A nanobody against a cyanobacterial GST C-terminal domain-containing protein

The target, a GST C-terminal domain-containing protein from Cyanophyceae, possibly one domain of it: MLPSDAKDLAIVGMVELATNELLPATVPLSPVMLGLSAGDPEKIEQALQKISIVLKFFESLLDERPFFGSENITLAEPLAGTVLPWLPRGGVSLSGYPKLNAWCDRIQARPSWQATEATPEIMEAFKSSPMIARMAAAQNS

The starting nanobody: EVQLVESGGGVVQPGGSLRLSCVASRIPVRDNPMAWYRQTPGNQRDWLATILTNGVLLYADSVKGRFTVSRDNAKNTVYLQMNSLRPEDTALYYCRDINLDYWGQGTLVTVSS

The site combined a helical surface, including target P41, I44, E45, L48, Q49 and S52, with the stretch from R89 to Y97, which ran from a helix into a loop. The binder's CDR2 met that stretch around target G91, CDR1 lay by S93 and S95, and CDR3 reached from the helical surface to G96 and Y97. Binder framework residues Y37 and W47 hydrogen-bonded to target E45. Numbering is sequential along each chain and follows no antibody scheme. All structures and outcomes were computed rather than measured, with each replacement's effect inferred from the modelled interface.

Trial 1, L52→M in CDR2, presumably made the binder inferior to the starting design. The leucine had rested against target L48 and G91, and with methionine the complex could not be placed reliably. Both side chains are hydrophobic, so leucine's branched shape may have mattered. L52 stayed.

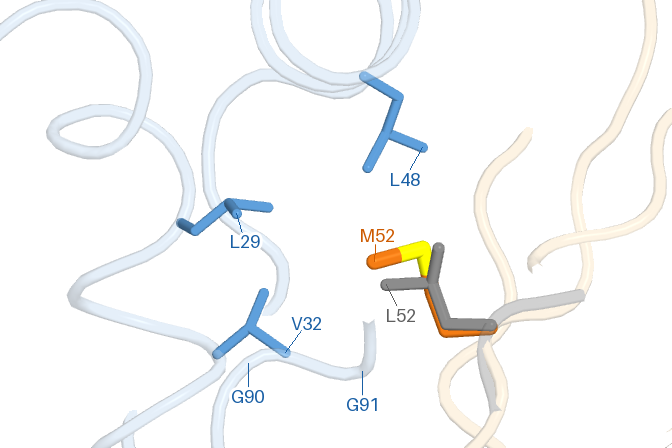
L52→M near target V32, L48 and G91, with the old side chain gray, the new one orange and target residues blue. Only one of the repeated predictions is pictured each time, with dashes for its possible hydrogen bonds; the text counts only contacts that most of the models share.

Trial 2, L100→V in CDR3, was predicted to bind about as tightly as the running best. The leucine had leaned on target G96, while the shorter valine made no lasting contact, and binder N99 lost its backbone hydrogen bond to target S52. Neither interaction appeared to contribute much, and L100 stayed.

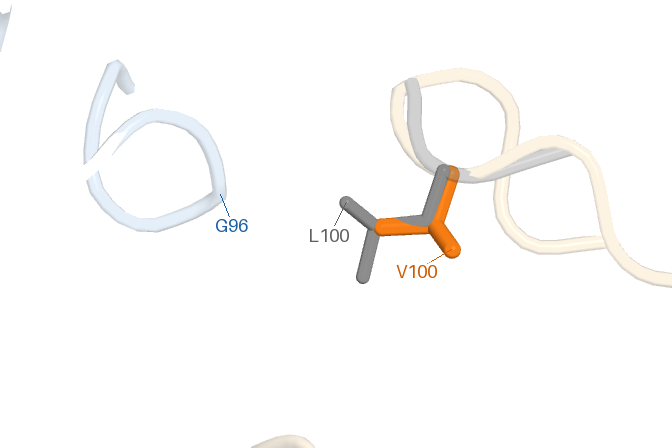
L100→V near target G96.

Trial 3, N54→R in CDR2, seemed in the prediction to hurt binding. The asparagine had hydrogen-bonded to the backbone of target R89 and lain against G91. Arginine left the binding mode uncertain. A long, positive side chain may have been hard to accommodate so close to the target's main chain, and N54 was retained.

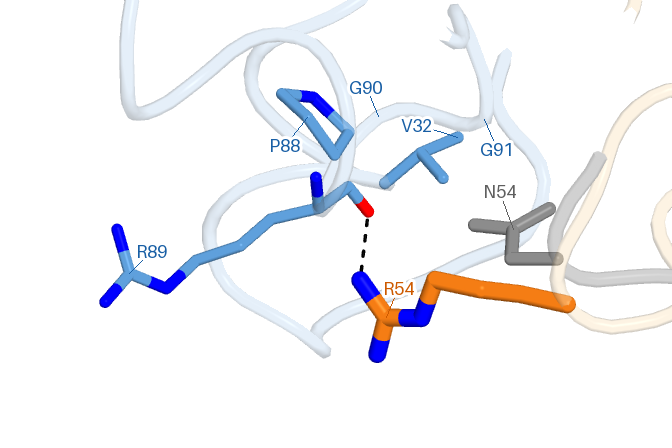
N54→R near target R89, G90 and G91.

In trial 4, D31→Y in CDR1 presumably made a better binder than the running best. The aspartate had touched and hydrogen-bonded to target S95, and its backbone had bonded to S93 and S95. Tyrosine gave up those bonds and lay against S95 and G96, while binder N99 traded its backbone bond to target S52 for packing. Serine and glycine leave a loop's main chain exposed, which probably offered a broad ring a good surface to cover. Y31 was carried forward.

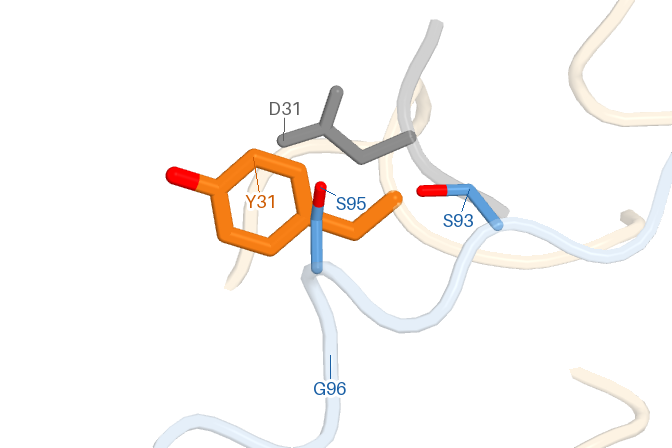
D31→Y near target S93, S95 and G96.

With N54→H in trial 5, the binder was expected to hold the target far more loosely. In the current model the asparagine simply sat against target G91, whereas histidine touched G90 and G91 and hydrogen-bonded to the backbone of R89 and G91. These added contacts did not explain the loss, and N54 stayed.

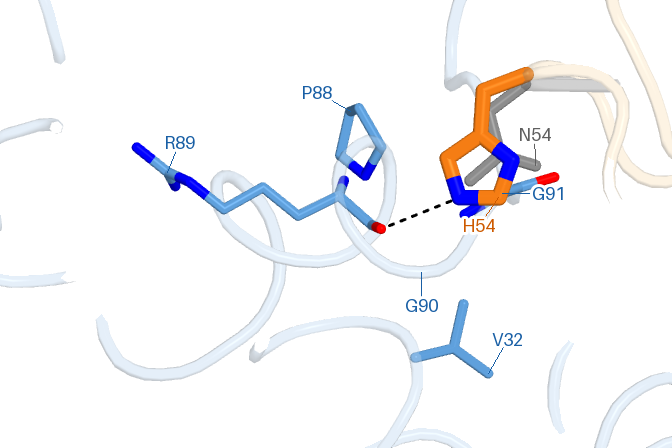
N54→H near target R89, G90 and G91.

Trial 6, N99→E in CDR3, appeared to help predicted binding. The asparagine had lain against target S52 and Y97, with a backbone hydrogen bond to Y97. Glutamate instead packed along L48 and S52 and bonded to S52 through its own backbone. It formed no salt bridge, so its longer aliphatic stem may have mattered more than its charge.

The rest of the interface shifted too. Binder Y31 exchanged target G96 for S93, binder L52 and L58 reached target V32 and A38 respectively, and binder W47 lost its contact with target E42 and its bond to E45. The gain may therefore have reflected a wider reseating. E99 joined Y31 in the running best.

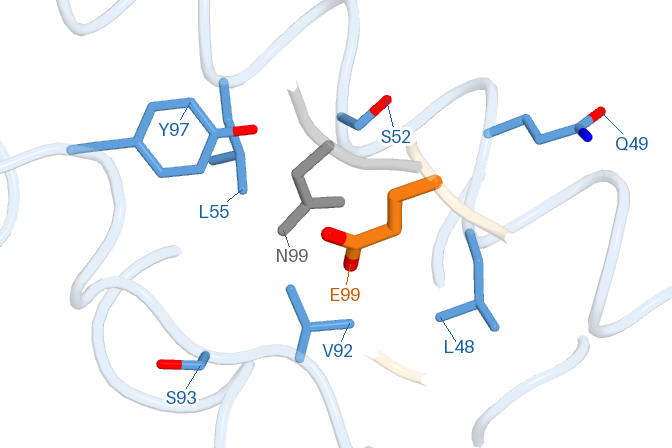
N99→E near target L48, S52 and Y97.

Trial 7 repeated N54→H on this new background, and presumably left the binder far inferior to the running best. Histidine preserved the asparagine's bond to the target R89 backbone and its contact with G91, and also touched V32, R89 and G90. Binder N32 gained bonds to target S93 and S95, but binder Y31 came away from both serines, and binder T53 swapped its bond to the V92 backbone for packing. The ring may have disturbed its neighbors, although no such losses had accompanied it in trial 5. N54 remained.

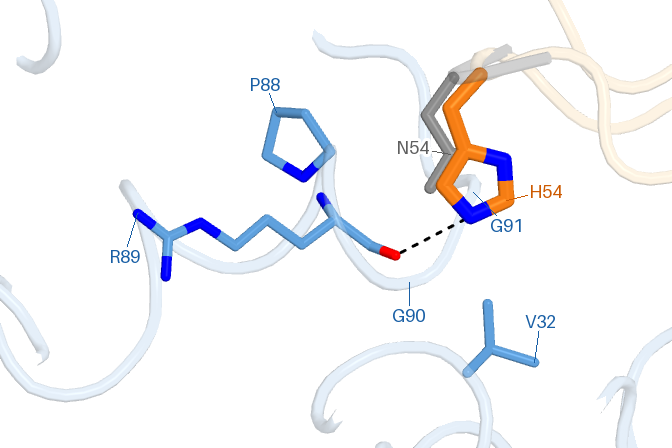
N54→H in the E99 design, near target V32, R89, G90 and G91.

Trial 8, the reversion Y31→D, was modelled as binding far more weakly. Tyrosine's packing against target S93 and S95 gave way to just a backbone hydrogen bond to S93, and binder T53 lost its bond to the target V92 backbone. This agreed with trial 4 in suggesting that covering the loop was worth more than offering it a small polar group. Y31 stayed.

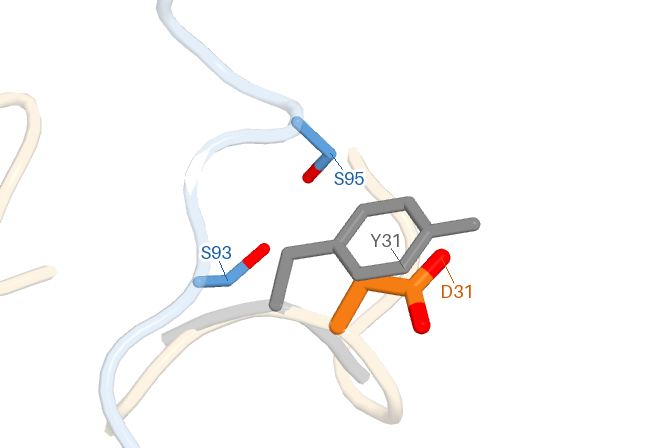
Y31→D near target S93 and S95.

Trial 9, T53→N in CDR2, seemed to damage predicted binding severely. The threonine had paired backbone to backbone with target G91, hydrogen-bonded to the main chain of G91, V92 and S93, and nestled against G91 and S93. With asparagine, no dependable arrangement emerged. An amide can also form hydrogen bonds, but its different reach probably could not reproduce the hydroxyl's geometry. T53 was retained.

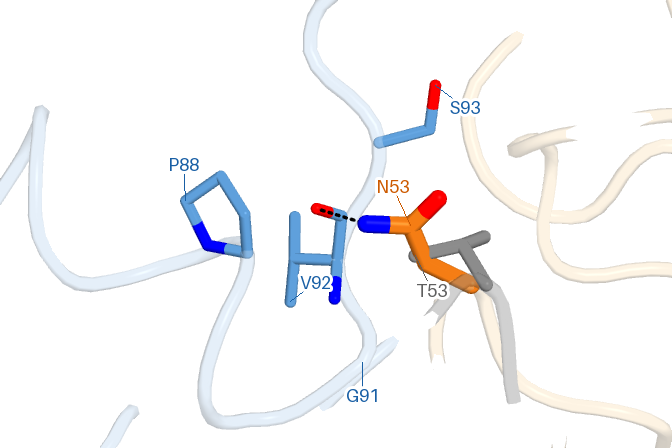
T53→N near target G91, V92 and S93.

In trial 10, L52→Q presumably produced a much poorer binder than the running best. The leucine had been touching target V32, and the glutamine variant could not be docked with confidence. A polar amide was likely a poor substitute beside that hydrophobic side chain, though the methionine result suggested that polarity was only part of the problem. L52 stayed.

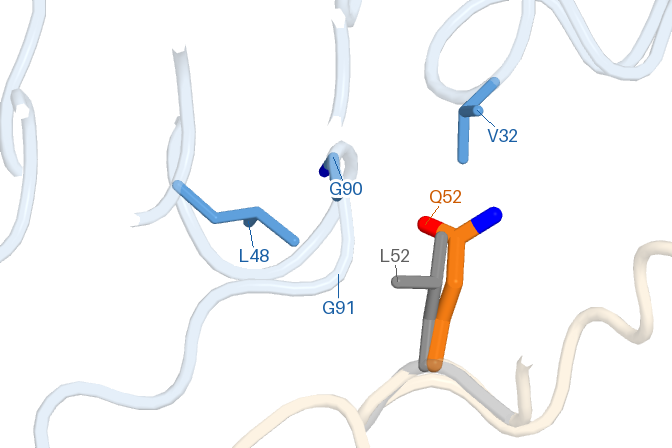
L52→Q, laid onto the earlier design's pose, near target V32, L48 and G91.

Trial 11, Y31→N, was expected to loosen binding greatly. The ring that had covered target S93 and S95 was gone, and the binder's placement became uncertain. Since neutral asparagine fared badly just as aspartate had, the missing ring looked a likelier cause than charge. Y31 remained.

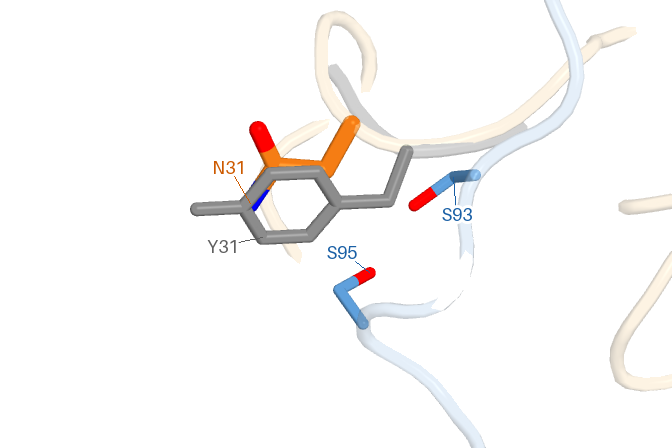
Y31→N near target S93 and S95.

Trial 12, T53→L, appeared very harmful to modelled binding. Leucine had no hydroxyl to continue the threonine's bonding to the target main chain from G91 to S93, and it gave no trustworthy complex. With both a larger polar and a larger hydrophobic residue disfavored, the position seemed to need threonine's compact shape, its hydroxyl, or both. T53 stayed.

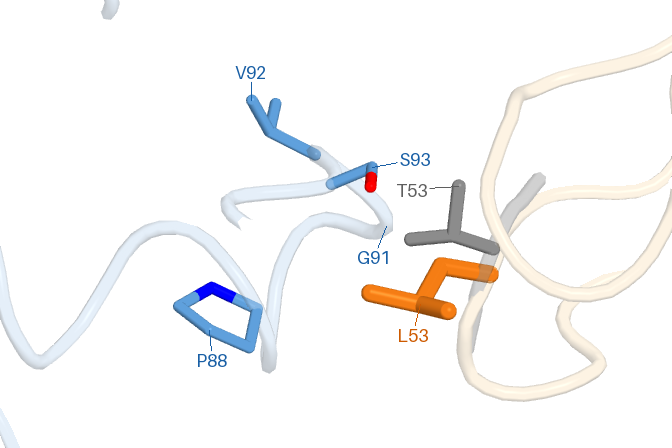
T53→L near target G91, V92 and S93.

Trial 13, N32→Y in CDR1, presumably made the binder superior to the running best. The asparagine had had no consistent target contact, and tyrosine only grazed target G96. Binder L58 gained packing against target I44, while binder Y31 lost target S93 and binder I98 lost a backbone bond to target Q49. These contacts did not clearly account for the gain, though the ring may have helped shape CDR1. Y32 was carried forward with Y31 and E99.

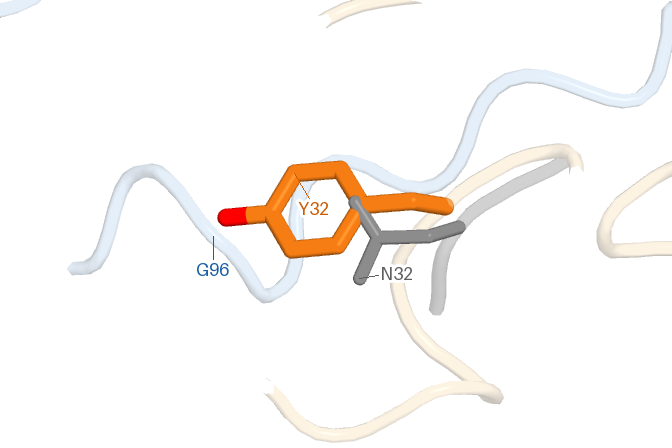
N32→Y near target G96.

With L52→E in trial 14, the predicted grip on the target was far weaker. The leucine now lay against target G91, and glutamate left the complex without a well-defined orientation. Burying a carboxylate near target V32 and L48 would probably be costly, and like methionine and glutamine it lacked leucine's branched hydrocarbon tip. L52 was retained.

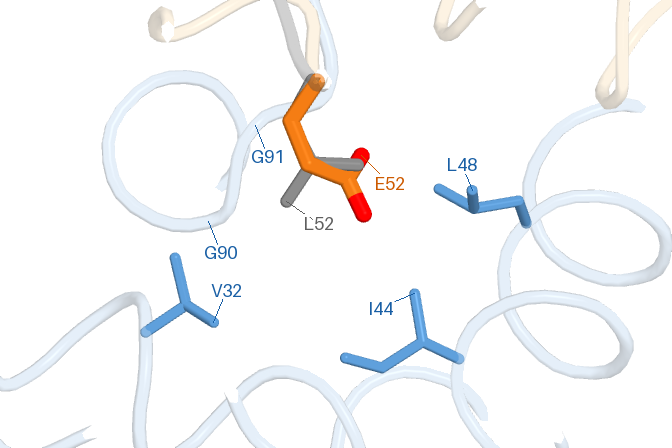
L52→E, laid onto the earlier design's pose, near target V32, L48 and G91.

Trial 15, N54→Q, seemed to reduce predicted binding. Glutamine kept the hydrogen bond to the target R89 backbone but lost the contact with G91, and binder E99 lost its backbone bond to target S52. The same amide on a longer stem apparently fitted less well, consistent with the results for arginine and histidine, both also larger than asparagine. N54 stayed.

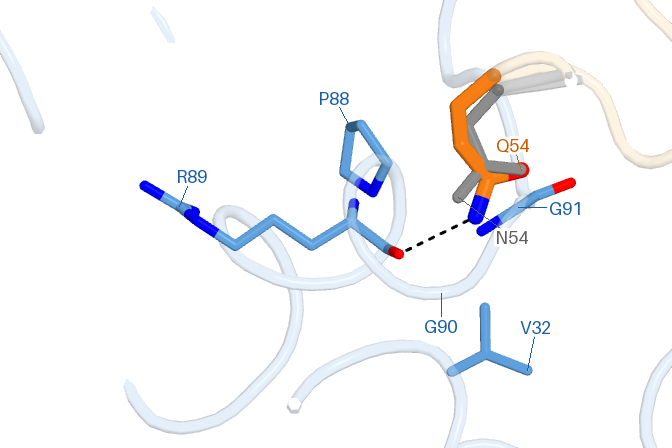
N54→Q near target R89, G90 and G91.

Trial 16, D101→N in CDR3, presumably left the binder on par with the running best. Both residues only brushed target Q49, so the charge at this peripheral position seemed to matter little. D101 stayed.

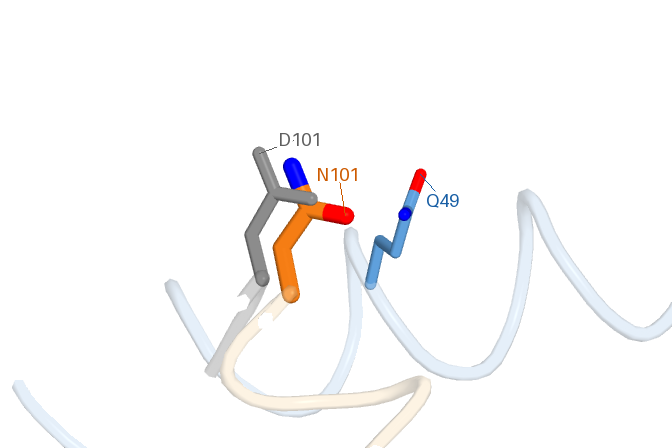
D101→N near target Q49.

The best design overall carried D31→Y/N32→Y/N99→E. Its interface was modelled with confidence, and it was predicted to bind far better than the starting nanobody.

Its sequence: EVQLVESGGGVVQPGGSLRLSCVASRIPVRYYPMAWYRQTPGNQRDWLATILTNGVLLYADSVKGRFTVSRDNAKNTVYLQMNSLRPEDTALYYCRDIELDYWGQGTLVTVSS

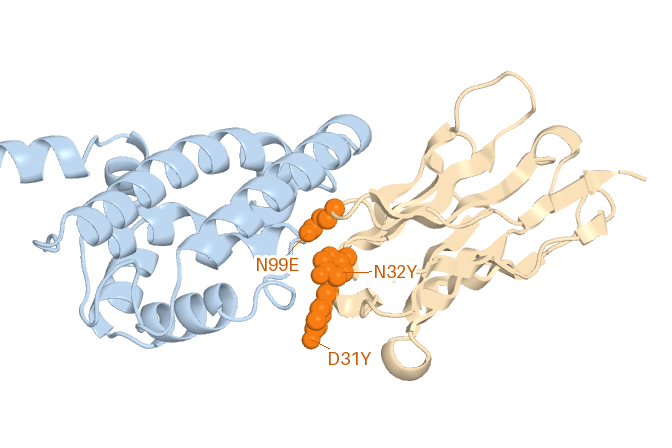
The whole final complex, with the target pale blue, the binder pale orange and the side chains that differ from the start as orange spheres.

Against this target, the predictions favored a compact CDR2 fitted closely to the main chain from R89 to S93. That meant binder T53 bonding to target G91 through S93, a short amide at binder 54 for the R89 backbone, and a branched hydrophobic leucine at binder 52 beside G91. In CDR1 they favored an aromatic ring at 31 over target S95 and G96, plus tyrosine at 32 for less clear reasons. In CDR3 they favored glutamate at 99, lying along target L48 and S52.

The rest of the final interface was never varied, so its preferences remained untested. Binder Y37 hydrogen-bonded to target E45 and binder R96 formed a salt bridge with it. Binder P33 and I98 covered target L48, W47 met target P41, and L58 met target A38 and I44.

The predictions argued against larger side chains at binder 53 and 54, even where they added contacts, against unbranched or polar replacements at 52, and against small polar residues at 31. Binder 100 and 101 tolerated the conservative replacements tried, with no predicted gain.